Substitutions in a nanobody against a ParE-like toxin domain

The target is a ParE-like toxin domain-containing protein from Caudoviricetes, the tailed phages; this sequence may be just one domain of it.

Target: MKKVKVDNTQLRIHFKAQTKVLDKAIRIVKDYNNGSVRARRLGCGLFSVIDVSHNERIVIKNKTLNLMTHEQYNKFVERR

The site spans the target's lysine-rich N-terminus (M1 to K5), the stretch from R12 to Q18, and a helix face carrying T19, L22, D23 and I26.

Starting nanobody: QVQLQESGGGLVQAGGSLRLSCKASGIISSIIGMTWYRQAPGKERELVALIDDDDDTYTVDSVKGRFTISRDNVQNTVYLEMNNLKPEDTAVYYCNADEHESDVDYWGQGTQVTVSS

In silico complex, binder last:
Amino acid sequence: MKKVKVDNTQLRIHFKAQTKVLDKAIRIVKDYNNGSVRARRLGCGLFSVIDVSHNERIVIKNKTLNLMTHEQYNKFVERR
Amino acid sequence: QVQLQESGGGLVQAGGSLRLSCKASGIISSIIGMTWYRQAPGKERELVALIDDDDDTYTVDSVKGRFTISRDNVQNTVYLEMNNLKPEDTAVYYCNADEHESDVDYWGQGTQVTVSS
Repeated sequence: MKKVKVDNTQLRIHFKAQTKVLDKAIRIVKDYNNGSVRARRLGCGLFSVIDVSHNERIVIKNKTLNLMTHEQYNKFVERR
Repeated sequence: QVQLQESGGGLVQAGGSLRLSCKASGIISSIIGMTWYRQAPGKERELVALIDDDDDTYTVDSVKGRFTISRDNVQNTVYLEMNNLKPEDTAVYYCNADEHESDVDYWGQGTQVTVSS
């Protein structure tokens, strides 16, 4: 799991992401930080999610952003 | 623990080149990625480039084609080769190391890069 800081926000990367996916995720994190993108709440308000693409999600929990594959996201949701 | 030491910064004219070094020492076997960040006065620290433990690299759009990150595993040193430097590249450059499956990361002290017109 890699960690990068985007502005004052930590983005955790849970898989080996291709360059195009990282580009898009970093842009989405910047837009989230400035209010241009809104996350949807899930899990009775325990976390939020932003879709990156068909196969990738950003999960927001405890002010930490987590880039996951769709499969990792499904496992995360099922264990909650 | 891991210690990071940056070097290679300085004053350079626009269009010039510099190579930054980040030497890692200590217990480095668990480090999975090395990252360069930069911070200009009055701005937030921003990602510049990263290299993972497979030597795959990523660079941000603003420096793509001009900056190259690389690693020397014998010397435990990561480099940032900066070409065609512009005044907007002026910043303190920091290296950062990620530890495998840990919330702990490590930072160097930073090295100043100043690009004059």

Numbering is sequential along each chain. All structures and effects on binding are a model's predictions, presumably reasonable guesses but never measured. Each step alters the parent sequence, the best nanobody so far. At first, the model cannot place the nanobody on the target with confidence.

Q: What does E101T in CDR3 do?

A: It is predicted to be damaging. An acid becomes a small neutral residue, but neither version docks reliably, so contacts offer no explanation.

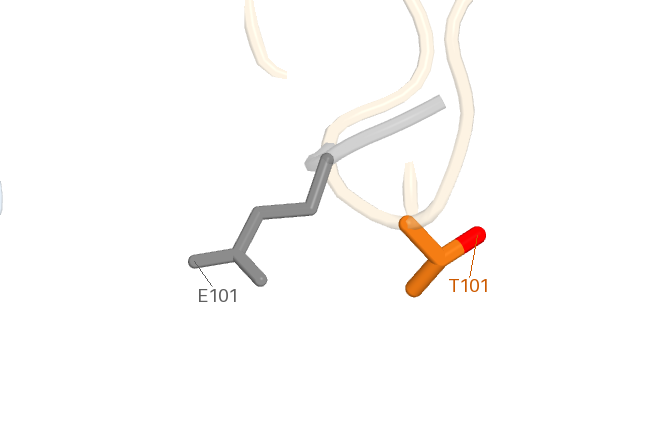
E101T, with no target residue near enough to draw; close-ups show old side chains gray, new ones orange and target residues blue. These views use one predicted model apiece and draw its polar contacts as dashes; the discussion ignores those that don't recur across predictions.

Q: How does T57I in CDR2 fare?

A: This too is predicted to be damaging. Replacing the hydroxyl with hydrocarbon leaves the placement uncertain.

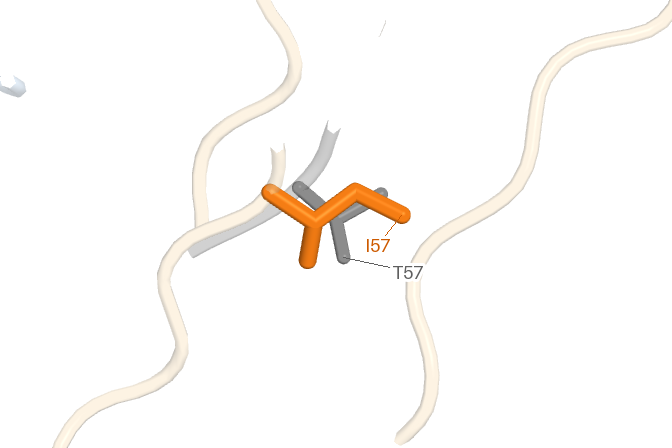
T57I, with no target residue close enough to show.

Q: What about D103G in CDR3?

A: The model predicts damage. Glycine removes a charge and loosens the backbone, but there is no dependable interface to inspect.

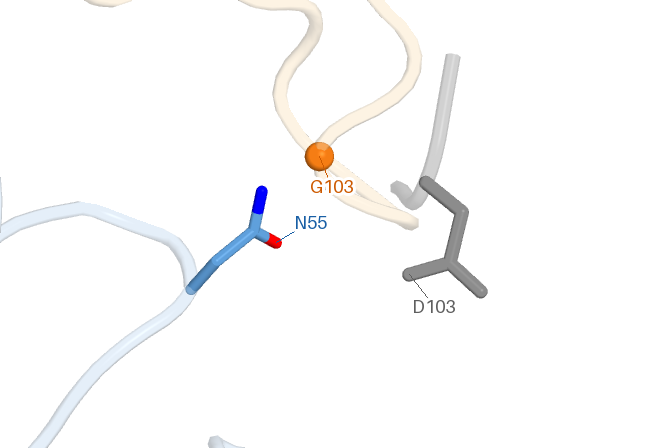
D103G with target N55.

Q: What follows from S102R, also in CDR3?

A: It is predicted to be damaging, and docking stays unresolved. Added positive charge may suit this basic target poorly.

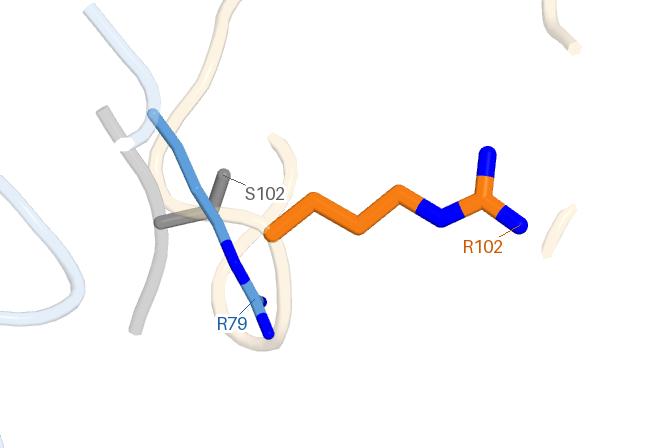
S102R with target R79.

Q: What happens with D52F in CDR2 plus H100E and D105E in CDR3?

A: Together they are predicted to be advantageous, and all enter the parent sequence. A defined pose appears: binder F52 rests against target K2 and L22, binder E100 grazes target M1 and K3, and binder E105 forms a salt bridge with target K5. A ring beside leucine and an acid beside lysine both make chemical sense, but no single substitution can take the credit.

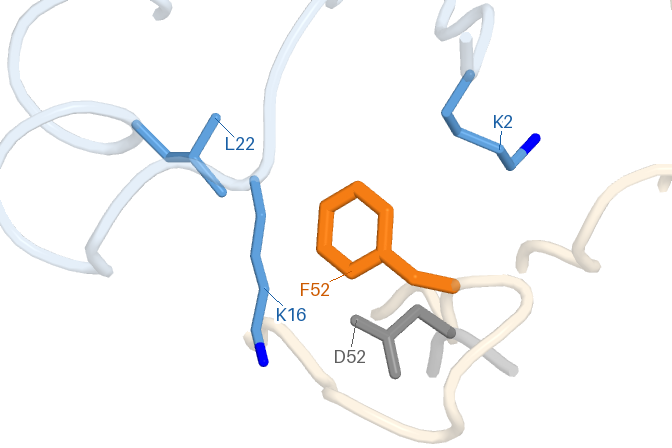
D52F with target K2, K16 and L22.

Q: What is the effect of G33L in CDR1?

A: It is predicted to be severely damaging. The glycine lightly touches target K2, and with leucine the pose becomes unreliable. There is probably little room for a side chain here.

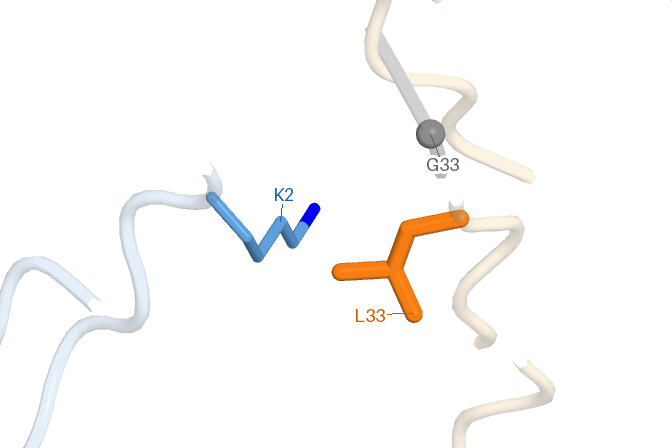
G33L with target K2.

Q: How does D98Q in CDR3 turn out?

A: Damaging, the model predicts. The aspartate lies against target K3, whereas the glutamine variant has no settled placement. Negative charge is probably useful beside these lysines.

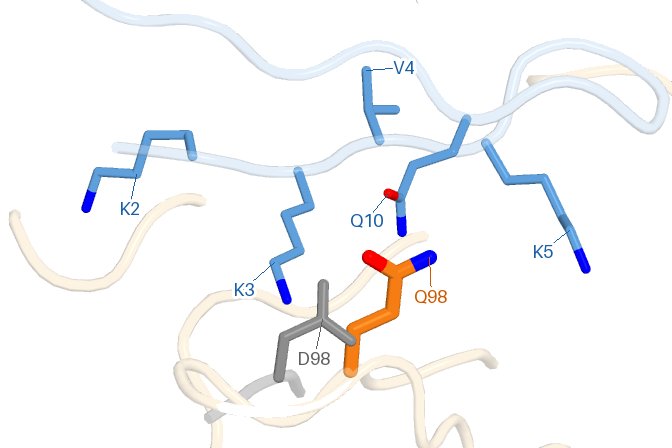
D98Q with target K2, K3, V4, K5 and Q10.

Q: What does D56G in CDR2 change?

A: It is predicted to be tolerated, with essentially no change, and is not kept. The aspartate touches target K16 and forms a salt bridge with it, while glycine makes no steady contact. That ion pair seems dispensable, perhaps because water competes for both charges.

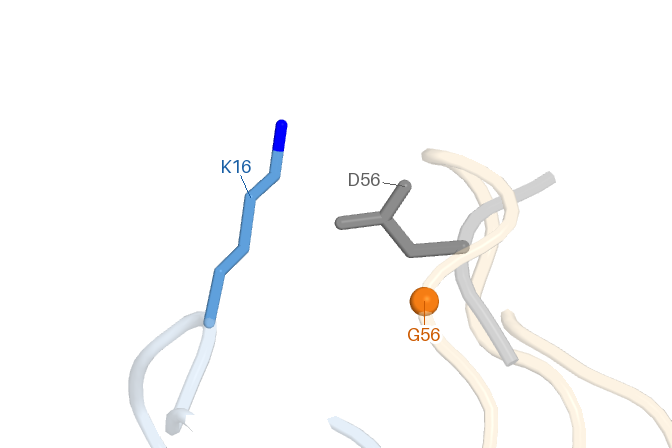
D56G with target K16.

Q: What comes of D103T in CDR3?

A: The substitution is predicted to be damaging. The aspartate forms a salt bridge with target R12, which threonine cannot do, and docking becomes uncertain. With the earlier glycine result, this suggests that the acid matters.

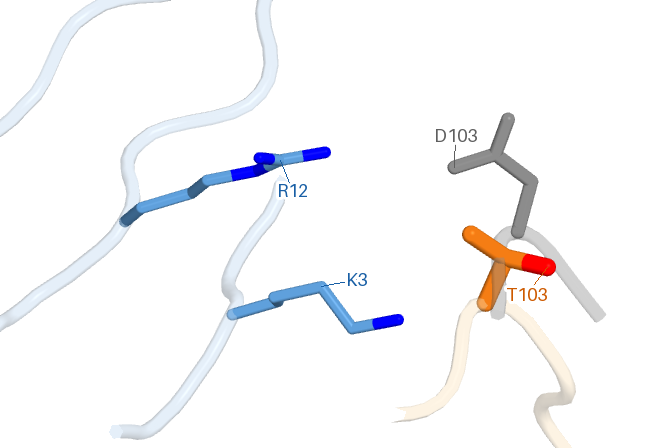
D103T with target K3 and R12.

Q: How do M34E in CDR1, Y58T in CDR2 and E100F in CDR3 fare together?

A: The set is predicted to be highly damaging. In the parent sequence, M34 brushes target K2 and E100 brushes target M1 and K3. Binder Y58 covers target T19, L22, D23 and I26, hydrogen bonding to D23. The variant has no trustworthy pose, and the blame cannot be divided.

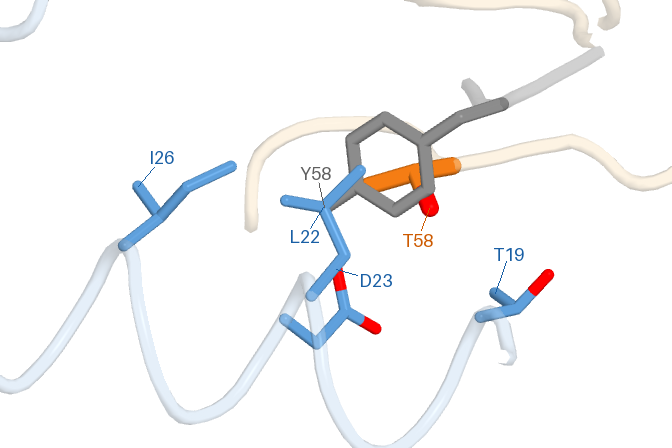
Y58T with target T19, L22, D23 and I26.

Q: And Y58N alone?

A: Heavy damage is predicted, and the model loses confidence in the docking. Asparagine can hydrogen bond but, like threonine, lacks a broad ring to cover target L22 and I26. Tyrosine's fit against the helix therefore looks important.

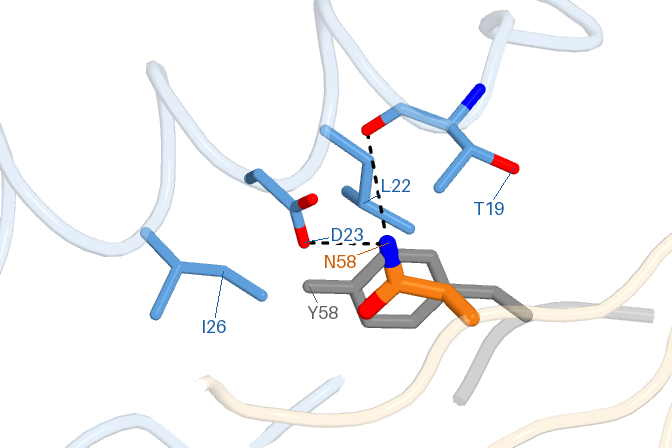
Y58N with target T19, L22, D23 and I26.

Q: What about G33R, F52M and D103R, one in each CDR?

A: They are predicted to be very damaging, leaving no credible placement. In the parent sequence, G33 sits by target K2, F52 meets target K2 and L22, and D103 pairs with target R12. Arginines facing basic residues may be repelled, though the effects are not separated.

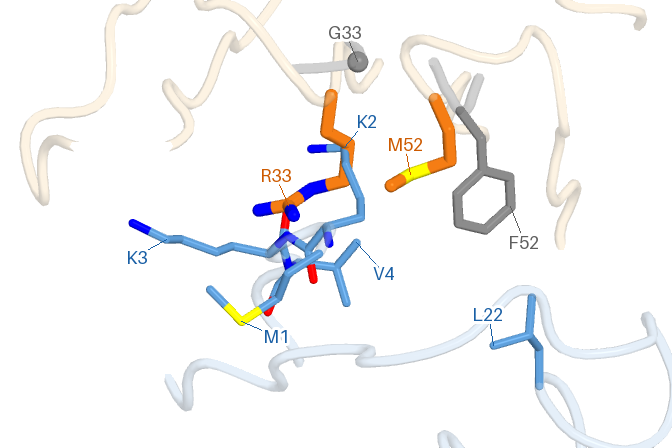
G33R and F52M, laid onto the earlier pose, with target M1, K2, K3, V4 and L22.

Q: What results from G33K in CDR1 with D98G and S102E in CDR3?

A: This combination is predicted to be strongly damaging. Binder G33 lies near target K2, while binder D98 touches target K3 and binder S102 makes a backbone hydrogen bond to it. Afterwards the pose is uncertain. Crowding at 33 and lost charge at 98 would fit earlier steps, but neither is isolated here.

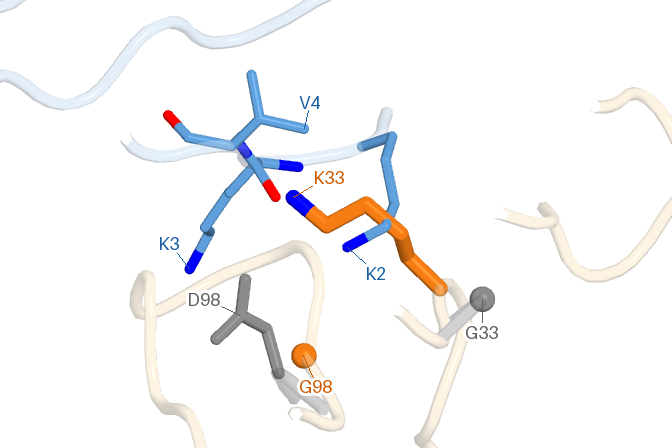
G33K and D98G, laid onto the earlier pose, with target K2, K3 and V4.

Q: What does I32S in CDR1 do?

A: It is predicted to be advantageous and joins the parent sequence. Both residues only skim target M1 and K2, but salt bridges appear elsewhere: binder D98 with target K5, and binder D103 with target K3. The smaller side chain may let the CDR3 acids settle closer to the lysines.

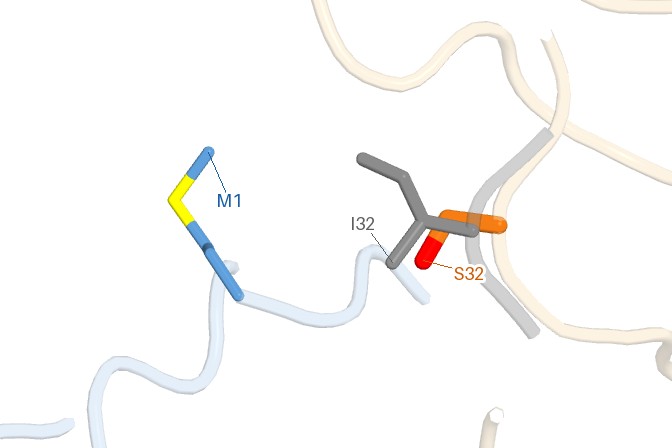
I32S with target M1.

Q: How does E99L in CDR3 fare?

A: The prediction is that it is damaging. The backbone hydrogen bond to target K3 survives, but neighboring binder D98 loses its salt bridge to target K5. The glutamate may help indirectly, through loop shape or overall charge.

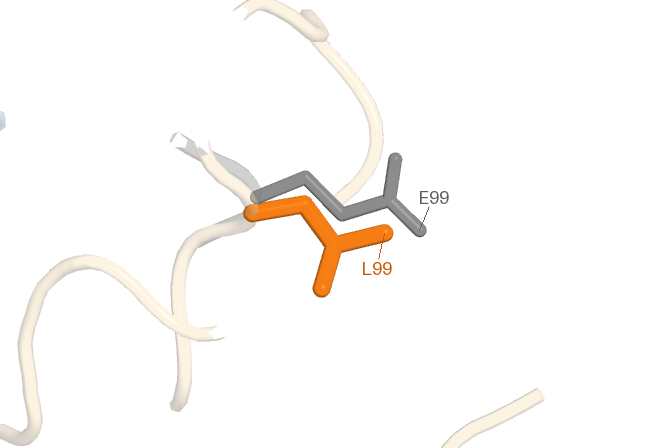
E99L, with no target residue within drawing range.

Q: What is the effect of F52V in CDR2?

A: It is predicted to be highly advantageous and is carried forward. Phenylalanine meets target K2 and L22; valine meets target K16 and L22, and the pose shifts. Binder L50 now nestles against target V4 and L22, and binder S32 against target M1.

Binder Y37 stops leaning on target K5, and binder D54 loses a salt bridge to target K16, but binder E44 also escapes the like charge of target D7. A compact hydrophobic residue apparently allows a snugger fit than the ring.

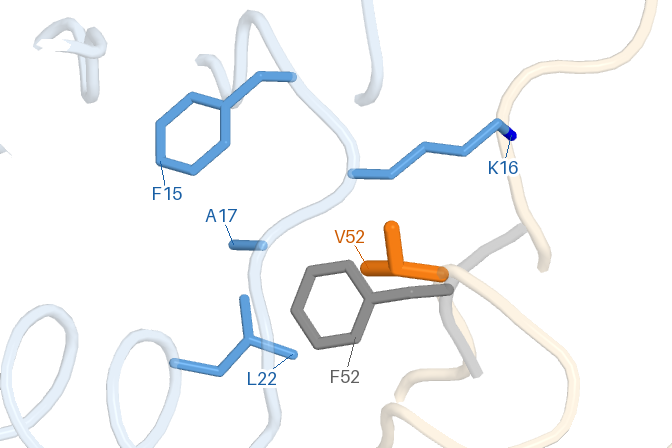
F52V, the old binder laid onto the new pose, with target F15, K16, A17 and L22.

Q: What does D98Q do in this parent sequence?

A: Here it is predicted to be severely damaging. The aspartate lies against target K2 and K3, forming salt bridges with both and a hydrogen bond to the K3 backbone. Glutamine touches target K3 and V4 and hydrogen bonds to target Q10, but cannot form ion pairs.

The pose moves: binder S32 and G33 bond to the target K3 backbone and binder Y37 returns to target K5, while binder S32 releases target M1 and binder T35 releases target K2. The charge at 98 probably anchors this arrangement.

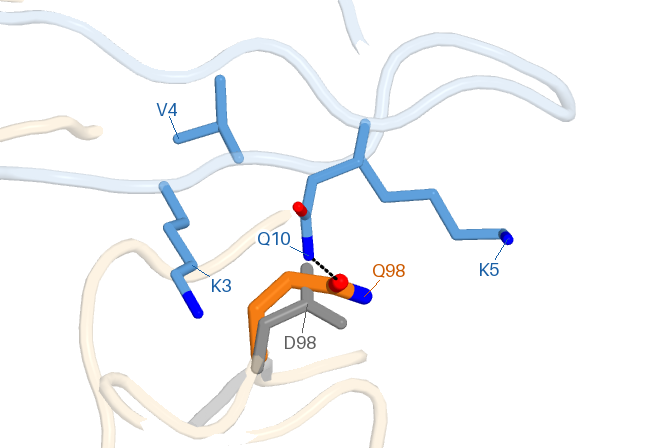
D98Q, the old binder laid onto the new pose, with target K3, V4, K5 and Q10.

Q: What about D54N in CDR2?

A: It is predicted to be damaging. The aspartate has no steady contact, whereas asparagine touches target K16 and bonds to its backbone. Binder D56 gains a hydrogen bond to target T19, but binder D55 loses its backbone bond there, and the snug contacts of binder S32 with target M1 and binder L50 with target V4 disappear. The local gain may come at the expense of the wider fit.

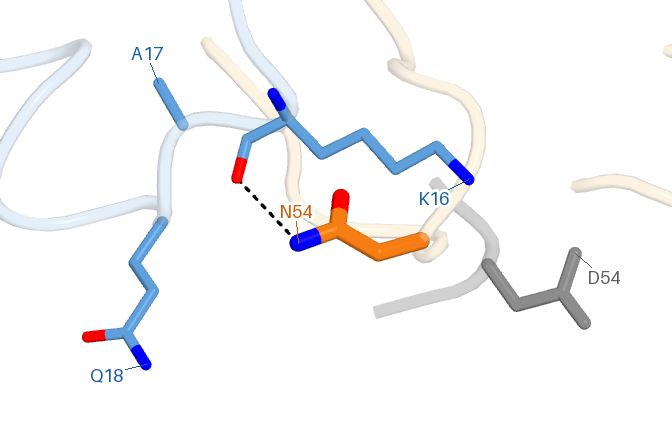
D54N, the old binder laid onto the new pose, with target K16, A17 and Q18.

The best design overall carries I32S, D52V, H100E and D105E. It is predicted to bind far better than the start, with moderate confidence in the interface.

Final nanobody: QVQLQESGGGLVQAGGSLRLSCKASGIISSISGMTWYRQAPGKERELVALIVDDDDTYTVDSVKGRFTISRDNVQNTVYLEMNNLKPEDTAVYYCNADEEESDVEYWGQGTQVTVSS

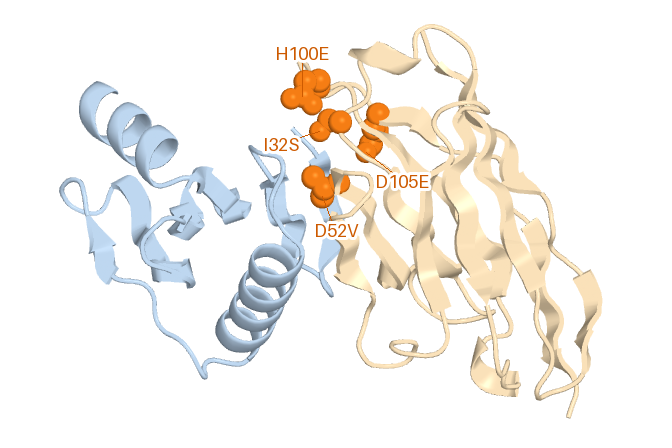
The final complex, with the target pale blue, the binder pale orange and side chains that differ from the start as orange spheres.

The predictions favor a binder that meets the target's basic residues with acids: D98 against target K2 and K3, and D103 against target R12. They also favor small residues beside the target's N-terminus, S32 and G33, while binder T35 and N96 hydrogen bond to target K2.

Around target L22, they favor hydrophobic side chains of fitting size: L50, a compact V52 and an aromatic Y58 lying along the helix. Binder residues 55 to 57 add backbone hydrogen bonds with target T19, and framework K64 pairs with target D23.

They disfavor bulk at 33, a ring in place of valine at 52, a small residue at 58, and neutralizing the acids at 54, 98, 99 or 103. Added positive charge also looks unpromising, though it was mostly tested alongside other substitutions.